The target is 2-(R)-hydroxypropyl-CoM dehydrogenase.

Target sequence: MNSIMTELETYLTNYWKNKKVLITGGTAGLGKSLTEQLLKLGAEVAIVARNKSNLNELKEKYPNLIIISADVSEVDDTHKISGQTIGQLEGIDVLINNASTLGVTPLKLLIDTQCETLEKVIETNLIGPFRLIKAVLPTMLLENSGLIINISSDAAKSSYPQWGSYSISKAALDHLTSVWREELTNSGVQIVSIDPSDMHTAMHLAAIPDADITQLYEPKEVAKDLLHFIANNQFTQSRFSADEWRITL

Starting binder: MEEEELQRNIRLLFLLAENQFKYKKLYEGDPEEAKEYAREIVLKEAKKFGAEFDELKEAVEKFIDSLP

Computed backbone of the complex, before any changes:
């Protein structure tokens, strides 16, 4: 057991050490777990979040963390995020588009959903990633190397009542990923969308206040599995459902 | 480097320059300082191409000088 864990830690460290990683939504849930684990593996990490207090708290614990107070749904903030990251890390090896919103909770049927809610959800969950990928891709393409991970959801493939705005945004994000994957063929840059499974997070509980916590995965364990999956995978398809990558670990 | 590849790299350097310029101009306010910031980052990236650097530098400098 101890020897096997040492070999896994060495392997993960060898892959992630000195990797330059940009994570949106890096102060909560999966994003926070990814941030902390990447820093412990020796990656150079920049994170984006709206809440300065949460950013500062992580910065105090991890002095080398680059923190960026910004909103991915705002066009001018795209320049702030990409500019600060590229300027301070001198490149980006991995972009993780993890920031996401449900819009308004409790969730409502589409007929009861305000148009403005759908617009905001699309702006955050689809347009934000689109803008940020556009801003980051030139540096990756010039290096003939890079990885873009779009955090998706089972809701992108399953038609759950009341999840309409969110589901639409994640289905669109999956398709955006698929189109860009075709355009990036032979470029050295990979792009994939990943369904992380249902996690014990504030976001999930806002959607389902009475969720059975025993049916939810802890973000810490999901992040660990994801970092291992990335280190061991060739990304031969545009989307990975939770059962395709969580099972292999 | 083939001409198609050179033009692609020029276009990518232009996109990078524009992003770095917009970042600095928005948050620092001085367009000439923003041009210098963009120039330093983008030319550092262009140097990685070695033999083609002089052509890339000429194109990048001209583009950055044209930014508002």

None of these binders has been made or tested; every structure and binding effect is a prediction.

Our first trial puts isoleucine in place of Gln20, tyrosine in place of Lys22 and lysine in place of Leu26, all on the binder's first helix. Bottom line: much poorer predicted binding. Originally, Gln20 grazes the target's Ser82, Gly83 and Ile86, while Lys22 rests against its His79 and Leu26 against its Asp76. The variant cannot be placed reliably on the target, so we can't single out a cause, and we keep the starting binder as the parent sequence.

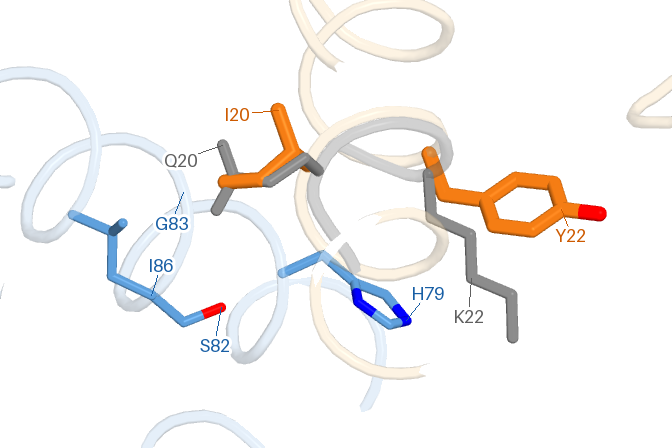
Isoleucine at 20 and tyrosine at 22 near the target's His79, Ser82, Gly83 and Ile86, with old side chains gray, new ones orange and target residues blue. Each close-up shows one of several predicted models, with close polar atoms joined by dashes; a bond that most other predictions lack is treated as absent in the text.

Now, aspartate in place of Asn19. By the model's reckoning, this variant is a stronger binder than the parent sequence. Both side chains hydrogen-bond to the target's His79 and Ser82, but a charged carboxylate may make those bonds stronger. Nearby, the binder's Leu16 shifts from the target's Ile86 to Thr139. We carry Asp19 forward.

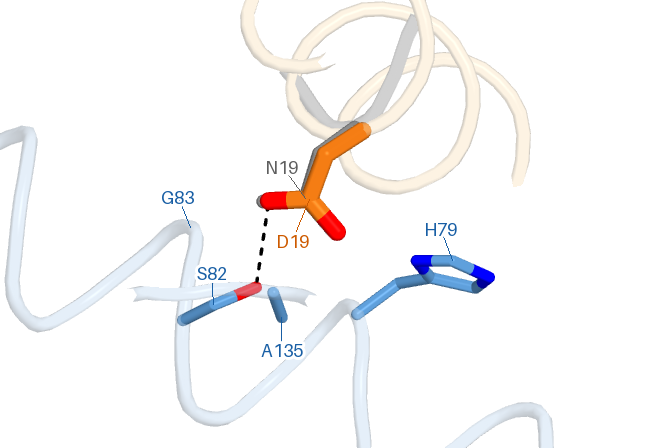
Aspartate at 19 with the target's His79 and Ser82.

What is modeled next is lysine in place of Arg8, and it appears to leave binding unaffected. The arginine only brushes the target's Leu141 and Asn144, and lysine finds no lasting partner, so there is probably little to lose. Arg8 stays.

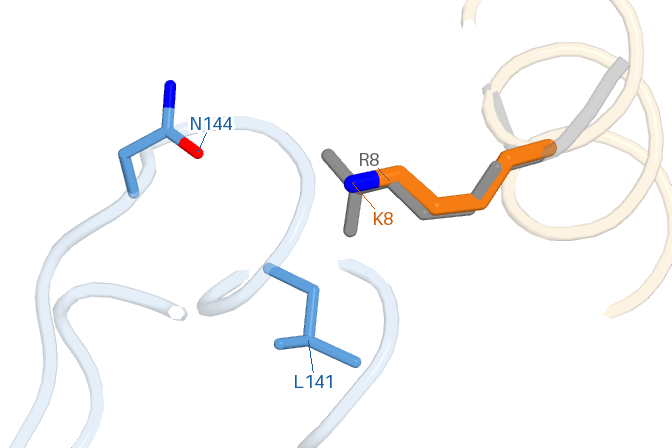
Lysine at 8 with the target's Leu141 and Asn144.

On the second helix, we have tryptophan in place of Ile41. The bottom line is poorer predicted binding. Isoleucine skims the target's Ile86 and Gly87, whereas tryptophan settles against Ile86. That closer contact doesn't explain the loss, and we keep Ile41.

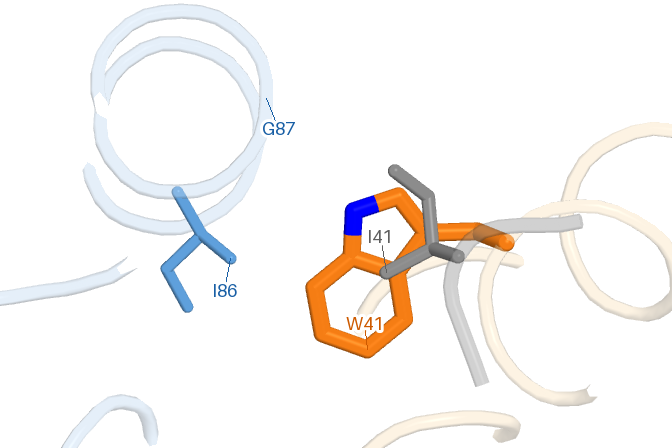
Tryptophan at 41 with the target's Ile86 and Gly87.

Take asparagine in place of Asp19, leucine in place of Lys22 and tryptophan in place of Leu26. The model reckons this a weaker binder than the parent sequence. Position 19 keeps its hydrogen bond to the target's Ser82 but loses the one to His79. Leucine, like lysine, leans on that histidine, while tryptophan loosens the contact with the target's Asp76. Undoing the aspartate plausibly contributes, though the substitutions come together. None is kept.

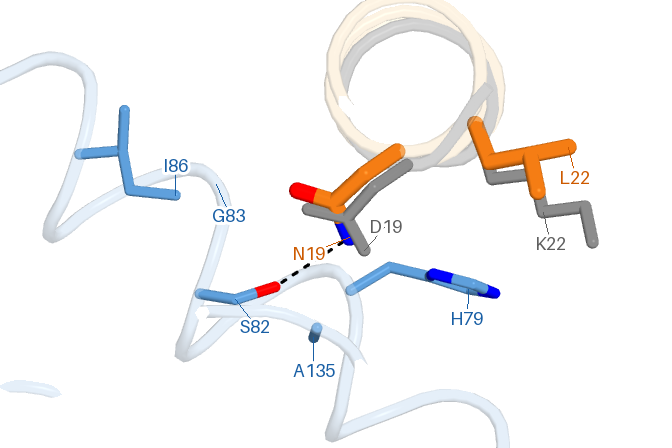
Asparagine at 19 and leucine at 22 with the target's His79 and Ser82.

Here we model asparagine in place of both Asp19 and Gln20, with lysine in place of Pro31, and binding appears to be severely impaired. Position 19 loses its hydrogen bonds to the target's His79 and Ser82, and the shorter side chain at 20 just reaches its Gly83. Position 31 is off the interface either way. The lost bonds are one suspect, but removing a proline could also alter the binder's shape. The parent sequence stands.

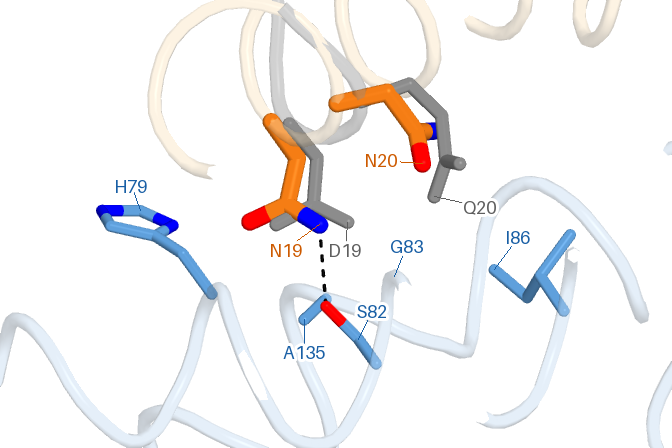
Asparagines at 19 and 20 with the target's His79, Ser82 and Gly83.

Bottom line on phenylalanine in place of Glu45, in the second helix: improved binding is predicted. The glutamate sits near the target's Glu143, negative beside negative. Phenylalanine removes that pairing and lies against the target's Ile86, Thr139 and Leu142. Relieving repulsion and covering a largely nonpolar patch probably both help. Phe45 joins the parent sequence.

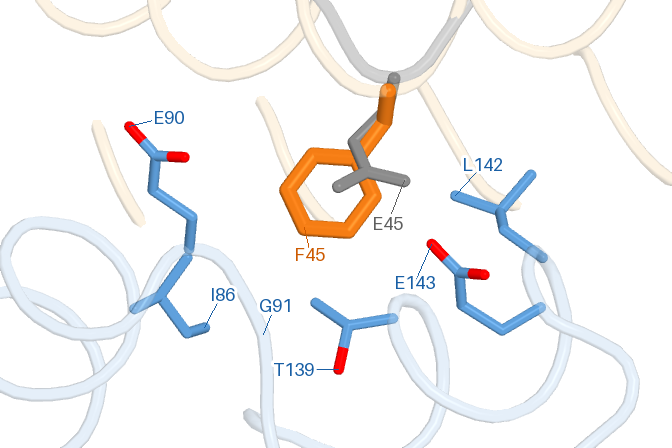
Phenylalanine at 45 with the target's Ile86, Thr139, Leu142 and Glu143.

Consider methionine in place of Gln20, lysine in place of Tyr27 and proline in place of Gly50. By the model's reckoning, this binds more strongly than the parent sequence. Where glutamine made glancing contact, flexible, nonpolar methionine nestles against the target's Gly83 and Ile86. Position 27 lets go of the target's Lys80, and position 50 remains off the interface. The binder's Leu16 also regains the target's Ile86, Leu26 reaches its His79, and Tyr37 hydrogen-bonds to its Gly83 backbone. Methionine is a plausible contributor, but we can credit only the trio, and we keep it whole.

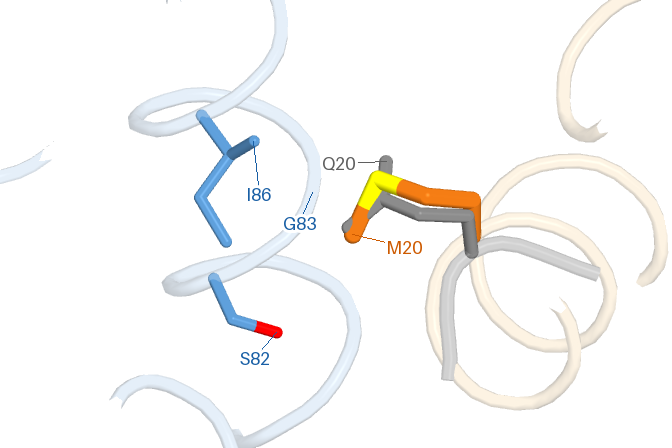
Methionine at 20 with the target's Ser82, Gly83 and Ile86.

This trial models isoleucine in place of Lys22, glutamate in place of Lys27 and tyrosine in place of Leu56, which together appear to enhance binding. Isoleucine preserves the contact with the target's His79, glutamate comes just within reach of its Gln84, and position 56, on the third helix, has no stable target contact before or after. Less positive charge near the target's His79 and Lys80 might help, but the contacts say little. All three go forward.

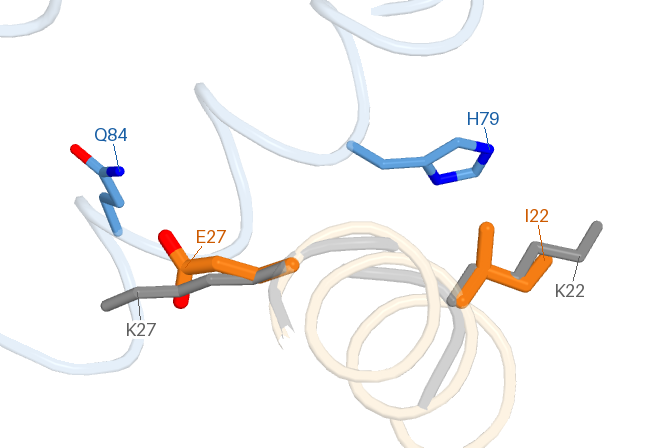
Isoleucine at 22 and glutamate at 27 with the target's His79 and Gln84.

For asparagine in place of Glu52, the bottom line is essentially unchanged predicted binding. Neither side chain engages the target from this third-helix position. Contacts around the binder's Phe45 and Lys48 shuffle, with no apparent net effect. Glu52 stays.

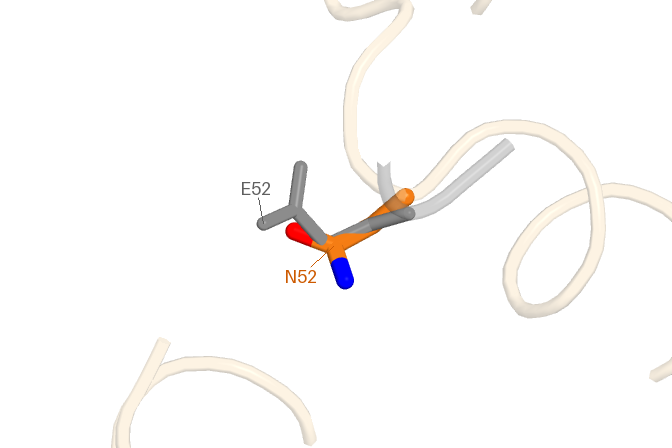
Asparagine at 52, with no target residue near enough to draw.

Next come isoleucine in place of Leu13, alanine in place of Leu26 and lysine in place of Phe45. The model rates this a weaker binder than the parent sequence. Isoleucine still meets the target's Leu142, but alanine gives up its Asp76 and His79. Phe45, which by now covers the target's Ile86, Glu90 and Thr139, gives way to a lysine that forms a salt bridge with Glu143 and hydrogen bonds to Thr139 and the Glu90 backbone. Those polar links may not repay the lost packing. We drop all three.

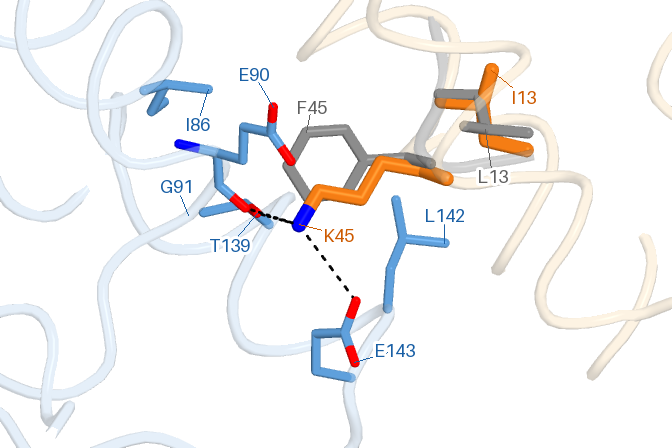
Lysine at 45 and isoleucine at 13 with the target's Ile86, Thr139, Leu142 and Glu143.

Modeled on its own, asparagine in place of Leu16 appears to impair binding. Leucine fits against the target's Ile86 and Thr139; the polar asparagine only grazes them and Pro138. The binder's Phe45 also slips off Ile86. This spot seems to want a nonpolar side chain, and Leu16 remains.

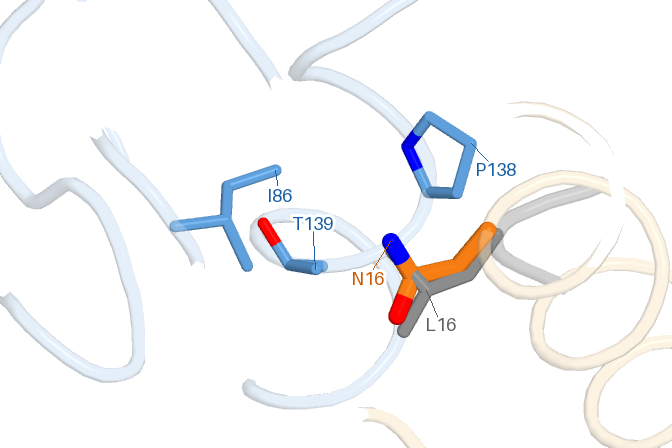
Asparagine at 16 with the target's Ile86, Pro138 and Thr139.

Bottom line on phenylalanine in place of Leu12, threonine in place of Leu26 and lysine in place of Phe45: poorer predicted binding. Position 12 holds on to the target's Pro138, Leu141 and Leu142, while threonine loses its Asp76 and His79. Lysine again trades the ring's packing for links to the target's Thr139 and Glu143. Since both Lys45 variants also shorten position 26, we can't divide the blame. The parent sequence is unchanged.

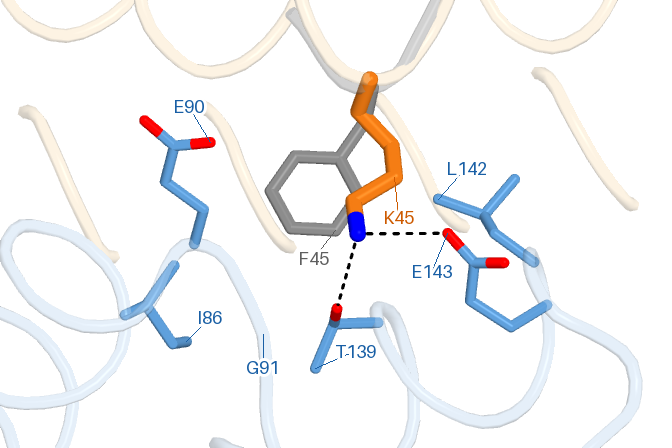
Lysine at 45 with the target's Ile86, Thr139 and Glu143.

By the model's reckoning, the variant with lysine in place of Leu12 binds more weakly than the parent sequence. Both residues touch the target's Pro138, Leu141 and Leu142, but those are nonpolar, so the likely cost is bringing a charge onto a greasy surface. We keep Leu12.

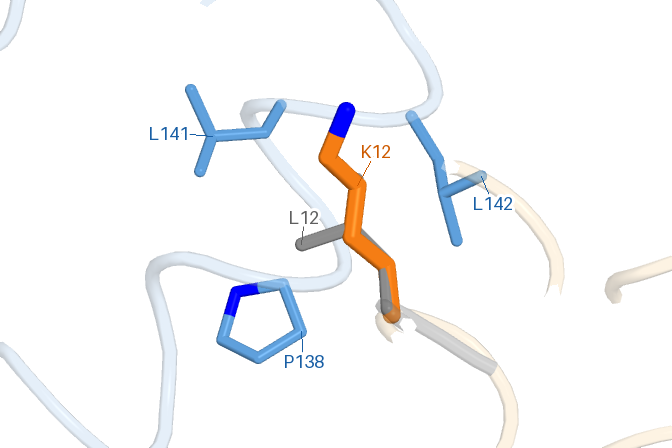
Lysine at 12 with the target's Pro138, Leu141 and Leu142.

Now we model glutamine in place of Arg8, phenylalanine in place of Leu16 and arginine in place of Tyr23, and binding appears to suffer badly. Position 8 loses its faint contacts, and position 16 retains the target's Ile86 and Thr139. Tyrosine spans the target's His79, Lys80, Gly83 and Gln84, but arginine keeps only His79, and the binder's Met20 and Phe45 leave Ile86. Losing the tyrosine is the likeliest cause, though it isn't isolated here. Nothing is kept.

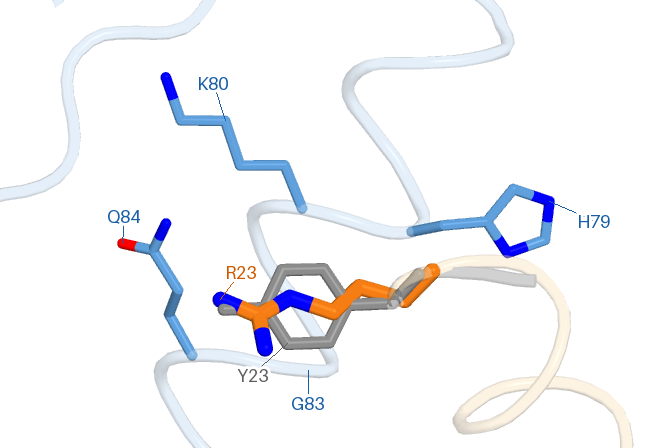
Arginine at 23 with the target's His79, Lys80, Gly83 and Gln84.

With glutamate alone in place of Tyr23, the bottom line is far poorer predicted binding. Glutamate touches the target's Thr78 and His79, hydrogen-bonding to the histidine's backbone, but abandons Lys80, Gly83 and Gln84. The binder's Met20 and Leu26 lose contacts too. With either charge faring badly, I infer that tyrosine's broad ring helps seat this helix, and it stays.

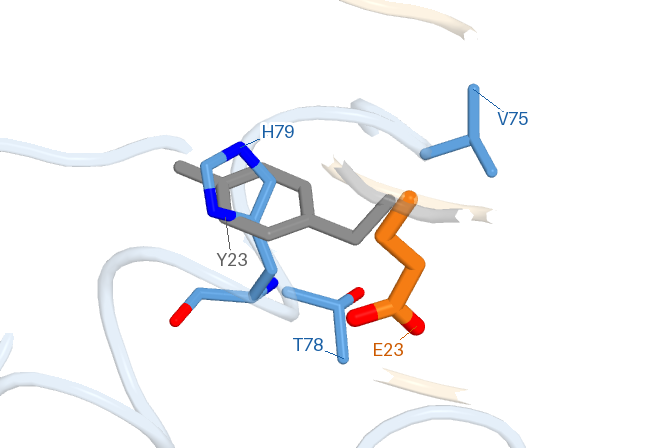
Glutamate at 23 with the target's Val75, Thr78 and His79, the old binder overlaid on the new pose.

The best design, then, carries Asp19, Met20, Ile22, Glu27, Phe45, Pro50 and Tyr56. It is predicted to bind far better than the starting binder, with a confidently modeled interface.

Final binder: MEEEELQRNIRLLFLLAEDMFIYKKLEEGDPEEAKEYAREIVLKFAKKFPAEFDEYKEAVEKFIDSLP

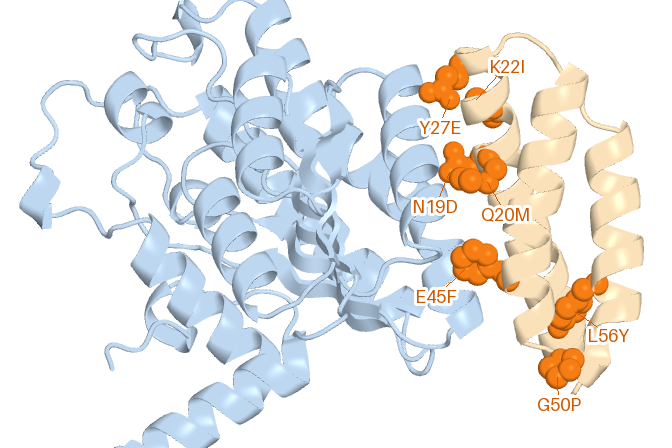
The final complex, with the target pale blue, the binder pale orange and side chains that differ from the start as orange spheres.

So what does this target want? The predictions favor nonpolar side chains over its Ile86, Pro138, Thr139, Leu141 and Leu142, especially the binder's Leu12, Leu16 and Phe45, with Leu13, Leu15 and Phe49 alongside. Along the target's helix around His79, they favor a hydrogen-bonding aspartate at binder position 19 and tyrosine at 23. Met20, Ile22 and Leu26 also sit well there, though none is varied alone. The binder's Lys44 and Lys48 supply salt bridges to the target's Glu90 and Glu143.

The predictions argue against a positive charge at binder position 12, a small polar residue at 16, a charge at 23, tryptophan at 41 and an acid at 45. More tentatively, they discourage shortening Leu26 or trading the ring at 45 for lysine, even when that gains a salt bridge.